# Editing a minibinder against a ribosomal-protein-alanine N-acetyltransferase

Our target was the ribosomal-protein-alanine N-acetyltransferase from unclassified Nitrospirota.

Target sequence: MMEPPISEGYGRIHDMCEKDIEWILGMERSAFLTPWSRESFVSAVRDSRGINLVCRYEGDLVGYLTSFVILDEAFITNLCVAPSHRRRGVGAALLKVLIQRVEKMKGRHIFLEVRERNHAAITLYKKSNFQLIGVRKKYYADTKEDALVMKFSLKSE

Starting binder: MKVRLEYEADGEEGETEIEFVNREVAELFLSFLAKAAEAYGGTARVRVSDDIIILRLTYPEPQSRH

Structure prediction before any mutation:
């Protein structure tokens, strides 16, 4: 079952569904040199381990996040915000909802990898209390950039 | 702490190195990677060579991108 929408400042956040994928592919192709395929997004949406979110503003899709959970740990696979809607808190809102979802299932950690030169994303993750835990050398095939490995730890209660 | 990741997917092989800030987070992340590989139909094997931890991940299909 899809989770009900959650309002987060700028826009509305919902579970990603298959109807969203055509819009997402347009954003993906413009944002990444090696975009995910349609089949990859369909698989992510159908995966019972997935937590996949979209943000809409006035009916338009303005951002998305994909992730998966193994036992009590999550991994963010994609986070993208439309260029025309950046710096409006969309990325932070998507992360906040993900963290709330992981907390409700009693998750302990959220991991991600991010390009070392993606300063905007790194700033967002640091402000969201992700901490650097490692560096993966020459990880991104397109640019040969290092990846920063980051982790968010949920409180143990 | 340096860890080598060796991966094999769809007949292709590769490797990369991760420098972790300490052993605790290295073990945590490597454990996650191993569990994720197995959850998605792959395998994970750990070995030590010359005091370097090596995690070998084998996948039947390509994995998600970051």
């Amino acid at each position: 079952m899809m989770e009900p929408p959650i309002s987060e400042g700028y826009g509305r956040i919902h579970d990603m569904c298959e109807k969203d994928i055509e819009w997402i592919l347009g954003m993906e192709r413009s944002a990444f040199l090696t975009p995910w395929s349609r089949e990859s997004f369909v698989s992510a949406v159908r995966d019972s381990r997935g937590i996949n979110l979209v943000c809409r503003y006035e009916g338009d899709l303005v951002g998305y996040l994909t992730s998966f959970v193994i036992l009590d740990e999550a991994f963010i696979t994609n986070l993208c915000v439309a260029p025309s809607h950046r710096r409006r808190g969309v990325g932070a809102a998507l992360l906040k909802v993900l963290i709330q979802r992981v907390e409700k299932m009693k998750g302990r950690h959220i991991f991600l990898e991010v390009r070392e030169r993606n300063h905007a994303a790194i700033t967002l993750y640091k402000k969201s209390n992700f901490q650097l835990i490692g560096v993966r050398k020459k990880y991104y095939a397109d640019t040969k950039e290092d990846a920063l490995v980051m982790k968010f730890s949920l409180k143990s209660e | 702490m340096k860890v080598r990741l060796e991966y094999e997917a769809d007949g292709e092989e590769g490797e990369t190195e991760i420098e972790f800030v300490n052993r605790e987070v290295a073990e945590l992340f490597l454990s996650f990677l191993a569990k994720a590989a197995e959850a998605y139909g792959g395998t994970a094997r750990v070995r030590v060579s010359d005091d370097i931890i090596i995690l070998r991940l084998t996948y039947p299909e390509p994995q998600s991108r970051h």

All structures and outcomes were computed rather than measured, with each effect drawn from a comparison of predicted interfaces.

## 1. Phenylalanine 32 to tyrosine

Changing the binder's phenylalanine 32 to tyrosine was predicted to cost a great deal of affinity against the starting design, our first reference. Phe32, on the first helix, nestled among the target's Phe68, Ile70, Glu73, Phe75 and Phe111. Tyrosine kept these neighbours and added Ala74, so the likely trouble was burying a hydroxyl in a mostly oily pocket.

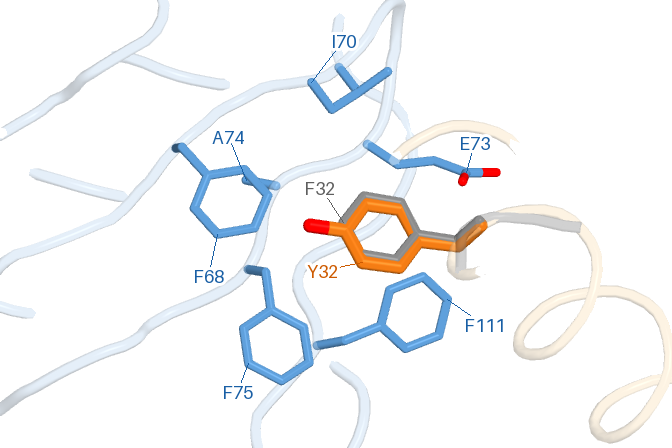
Phenylalanine 32 to tyrosine, with the old side chain gray, the new one orange, and target residues including Phe68, Phe75 and Phe111 blue. Throughout, dashed lines are the polar contacts of just the one model drawn; the text goes by what most predictions agree on, which may be fewer bonds.

## 2. Serine 64 to glycine

Serine 64 to glycine had essentially no effect on predicted binding. Here we were in the binder's tail, where neither residue held a steady contact with the target.

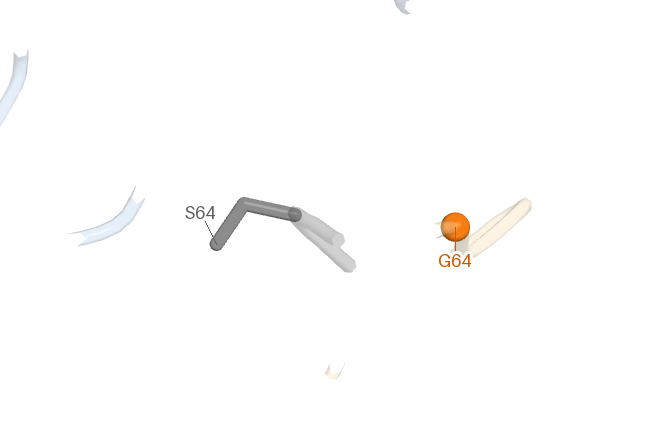
Serine 64 to glycine, with the old binder overlaid on the new pose and no target residue nearby.

## 3. Phenylalanine 32 to methionine

For phenylalanine 32 to methionine, the computed verdict was a severely impaired binder. Methionine still reached the target's Glu73, Phe75 and Phe111, but let go of Phe68 and Ile70. Taken with tyrosine, this suggested that the pocket needed both a ring's breadth and a nonpolar tip.

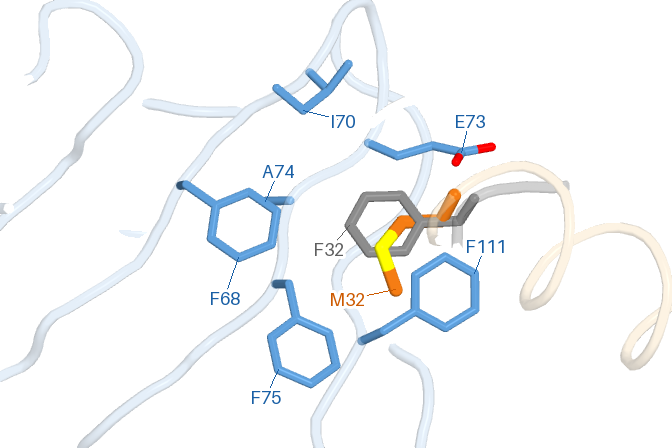
Phenylalanine 32 to methionine, among target residues including Phe68, Ile70, Phe75 and Phe111.

## 4. Valine 25 to phenylalanine

Set against the reference, the valine 25 to phenylalanine mutant was about equal in modelled binding. This first-helix position rested on the target's Ile133, and the larger ring also reached Lys151. Apparently there was room for bulk, but no reward.

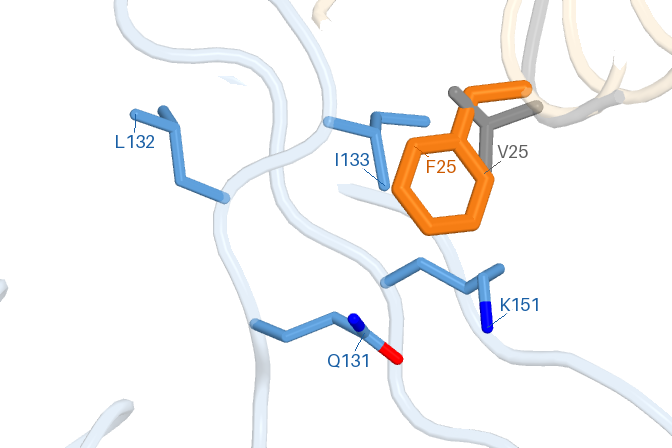
Valine 25 to phenylalanine, beside target Gln131, Leu132, Ile133 and Lys151.

## 5. Serine 64 to asparagine

Serine 64 to asparagine was predicted to be neutral for binding. One small polar side chain replaced another in the tail, and neither settled on the target.

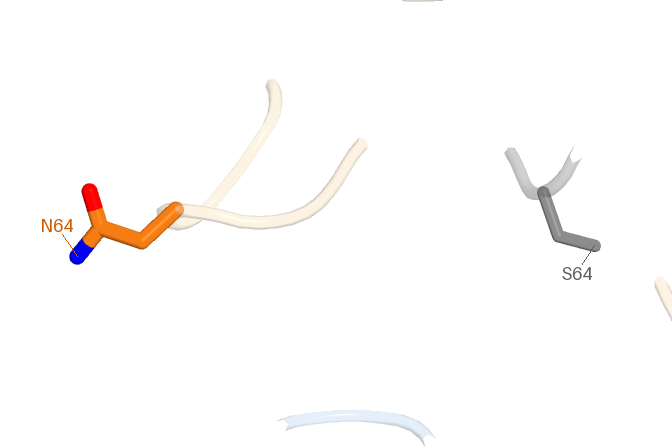
Serine 64 to asparagine, with the old binder superimposed on the new pose and no target residue in range.

## 6. Tyrosine 7 to glutamate

The tyrosine 7 to glutamate mutant gained predicted affinity and became the reference. Tyr7, on the first strand, had no lasting partner, whereas glutamate formed a salt bridge with the target's Arg136. The binder's Thr16 traded packing on Arg136 for a hydrogen bond to it, released the target's Lys137 backbone and leaned on Tyr139. Pairing the arginine's positive charge probably drove the gain.

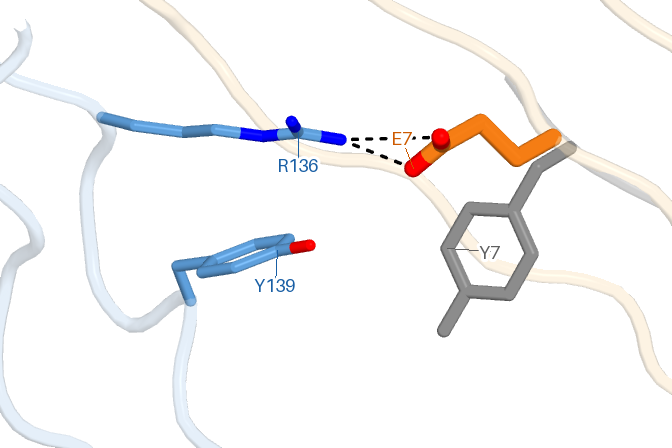
Tyrosine 7 to glutamate, with target Arg136 and Tyr139.

## 7. Arginine 65 to glutamine

Arginine 65 to glutamine left computed binding about where it was. Neither residue engaged the target steadily from this tail position, so removing the charge broke no salt bridge.

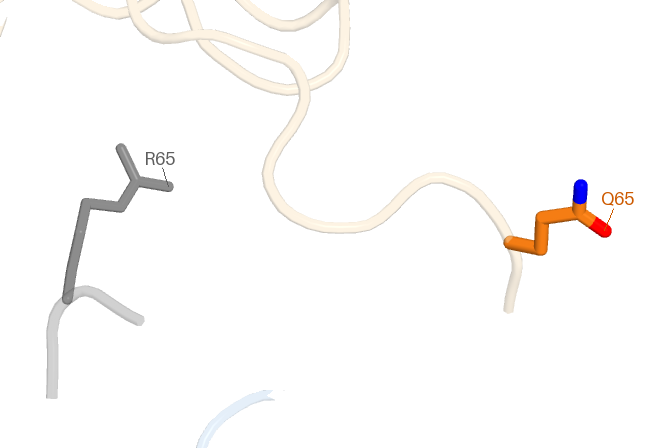
Arginine 65 to glutamine, with the old binder overlaid on the new pose and no target residue close by.

## 8. Tyrosine 40 to phenylalanine

On tyrosine 40 to phenylalanine, the prediction was an equivalent binder. This first-helix residue lost its hydrogen bond and packing with the target's Asp47, but its ring stayed against Arg49 and Phe68. The hydroxyl therefore seemed dispensable.

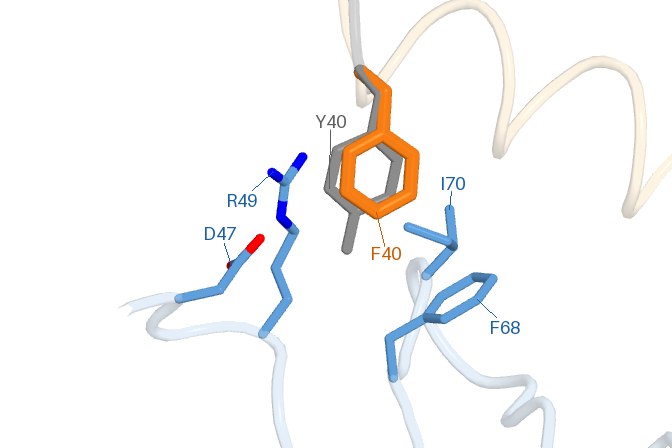
Tyrosine 40 to phenylalanine, near target Asp47, Arg49, Phe68 and Ile70.

## 9. Alanine 36 to aspartate

Compared with the reference, the alanine 36 to aspartate mutant was inferior in predicted binding. Ala36, in the first helix, lay against the target's Phe68. Aspartate also touched Ile70, but the binder's Ala39 lost its backbone hydrogen bond to target Arg49, and binder Tyr40 stopped packing against Asp47 and Phe68. A charge on this greasy patch probably unsettled the next helical turn.

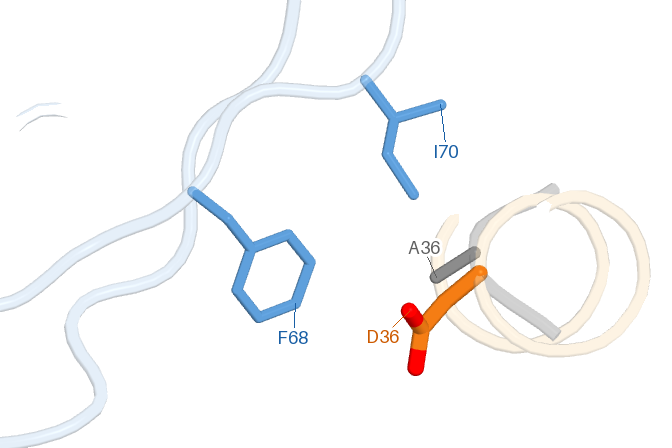
Alanine 36 to aspartate, facing target Phe68 and Ile70.

## 10. Serine 64 to proline

Serine 64 to proline was a gain for modelled binding, and joined Glu7 in a new reference. Where serine had found no partner, proline lay against the target's Trp36. Next door, the binder's Arg65 now met target Phe75 and formed a salt bridge with Glu113, although it also approached the like-charged Arg136. Proline restricts the backbone, which may have helped seat the tail.

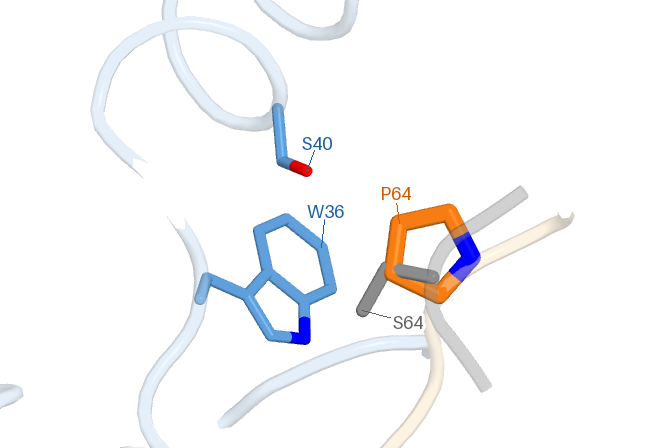
Serine 64 to proline, beside target Trp36 and Ser40.

## 11. Proline 64 to phenylalanine

The proline 64 to phenylalanine mutant was predicted to lose affinity. The new ring met the target's Phe68 and Phe75 instead of Trp36, and the binder's His66 lost its backbone hydrogen bond with target Thr77. Aromatic contacts apparently could not make up for a shifted tail.

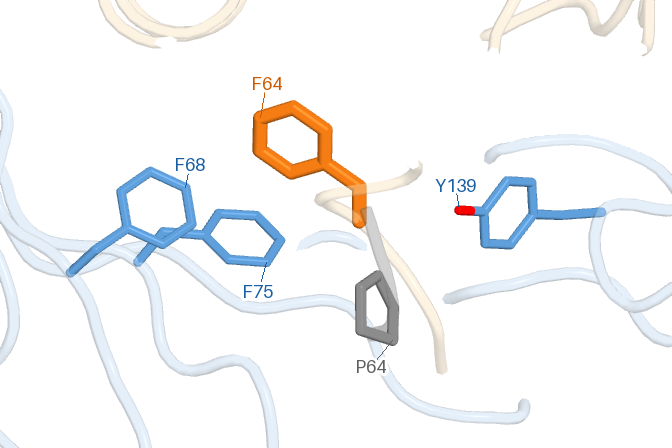
Proline 64 to phenylalanine, with the old binder overlaid on the new pose, near target Phe68, Phe75 and Tyr139.

## 12. Lysine 35 to arginine

Lysine 35 to arginine made no real difference to expected binding. From the first helix, either positive side chain paired with the target's Glu73, and arginine's added contact with Leu71 brought no evident benefit.

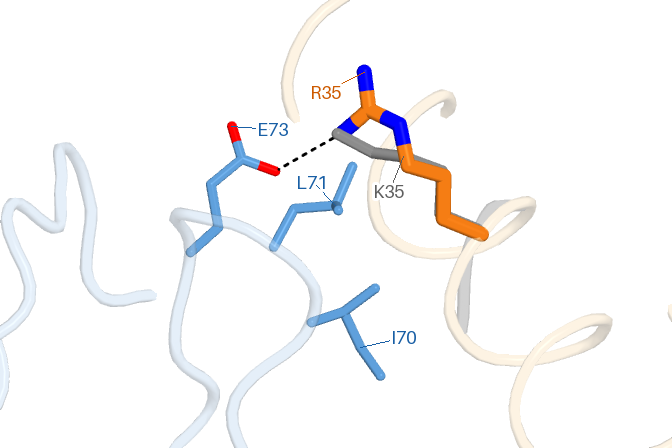
Lysine 35 to arginine, with target Ile70, Leu71 and Glu73.

## 13. Glutamate 19 to aspartate

For glutamate 19 to aspartate, the computed verdict was a comparable binder. This second-strand residue bonded to the target's Val135 backbone to backbone, before and after, which presumably made side-chain length unimportant.

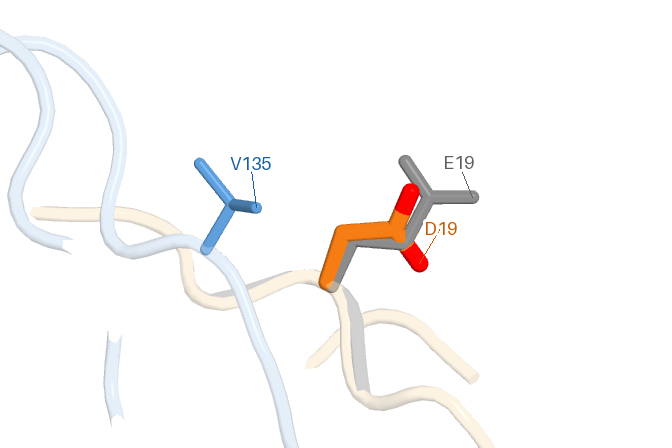
Glutamate 19 to aspartate, alongside target Val135.

## 14. Proline 64 to methionine

Beside the reference, the proline 64 to methionine mutant fell short in modelled binding. Methionine gave up the target's Trp36 and only grazed Phe68, while the binder's Arg65 came away from Phe75 and Glu113. That fitted the idea of proline organizing the tail.

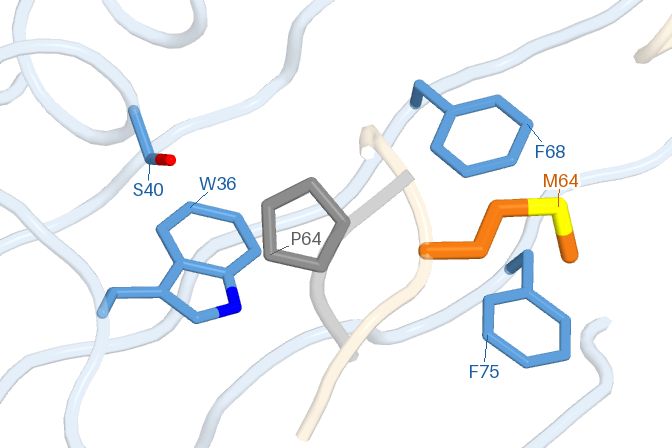
Proline 64 to methionine, with target Trp36, Ser40, Phe68 and Phe75.

## 15. Proline 64 to isoleucine

Proline 64 to isoleucine was a loss for predicted binding. Isoleucine found the target's Tyr139 in place of Trp36, and the binder's Arg65 again left Phe75 and Glu113. Hydrophobicity alone seemed no substitute for proline's shape.

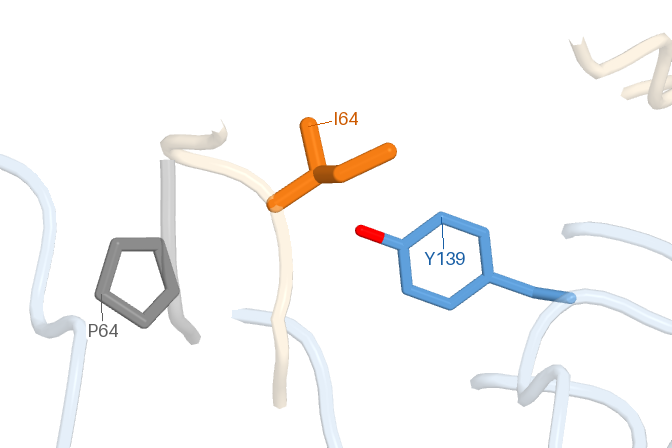
Proline 64 to isoleucine, with the old binder superimposed on the new pose, near target Tyr139.

## 16. Tyrosine 40 to arginine

The tyrosine 40 to arginine mutant lost computed affinity. Arginine abandoned the target's Asp47 and Phe68 and merely brushed Arg49, and the binder's tail lost contacts with target Phe75, Glu113 and Thr77. Since phenylalanine had been tolerated, the likely causes were the missing ring and a positive charge beside Arg49.

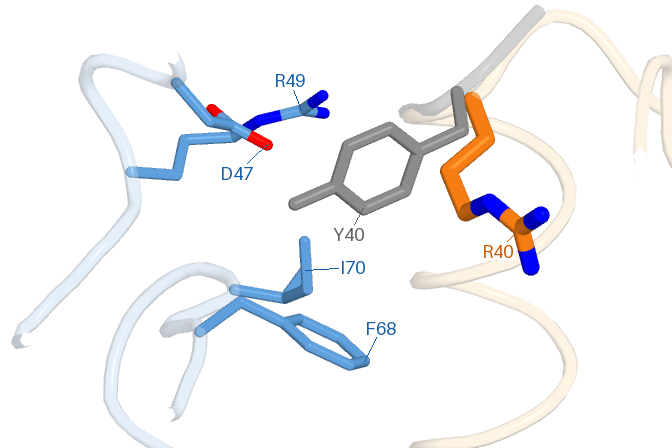
Tyrosine 40 to arginine, among target Asp47, Arg49, Phe68 and Ile70.

## 17. Leucine 5 to glutamate

Leucine 5 to glutamate weakened predicted binding. Leu5, on the first strand, had only skimmed the target's Arg136, and glutamate made a salt bridge to it. But the binder's Glu7 lost its own bridge, and its Thr16 lost hold of Arg136 and Tyr139. The two glutamates apparently competed for one arginine.

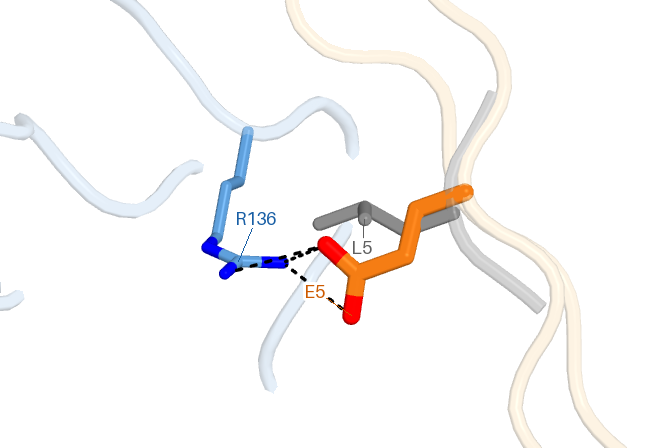
Leucine 5 to glutamate, beside target Arg136.

## What the predictions favored

The best design carried tyrosine 7 to glutamate and serine 64 to proline, and its predicted binding was far better than at the start.

Final binder: MKVRLEEEADGEEGETEIEFVNREVAELFLSFLAKAAEAYGGTARVRVSDDIIILRLTYPEPQPRH

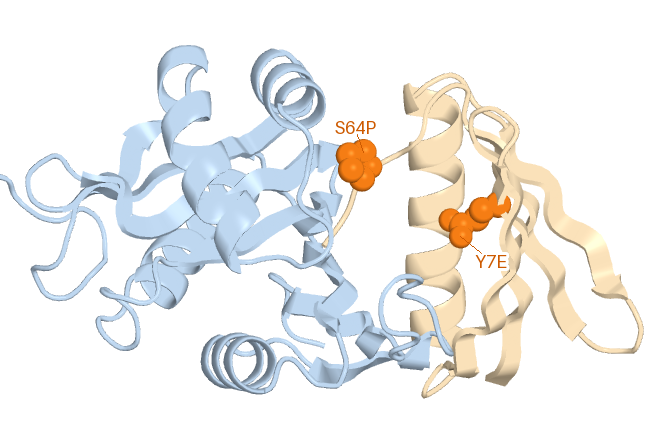
The final complex, with the target pale blue, the binder pale orange and the side chains changed from the start as orange spheres.

So what did this target want? On the binder's helix, the predictions favored phenylalanine at 32, which shared the target's aromatic patch with binder Phe29, along with a small nonpolar residue at 36 and an aromatic ring at 40. Either lysine or arginine at 35 served to meet target Glu73. Binder residues 17, 19 and 21 paired with the target through their backbones, and a glutamate at 7 suited target Arg136. In the tail, proline was favored at 64 against target Trp36, with binder Arg65 reaching Glu113 and binder His66 bonding to Thr77.

The predictions argued against a hydroxyl or a flexible chain at binder position 32, a negative charge at 36, a positive one at 40, a competing acid at 5, and larger hydrophobic residues in place of Pro64.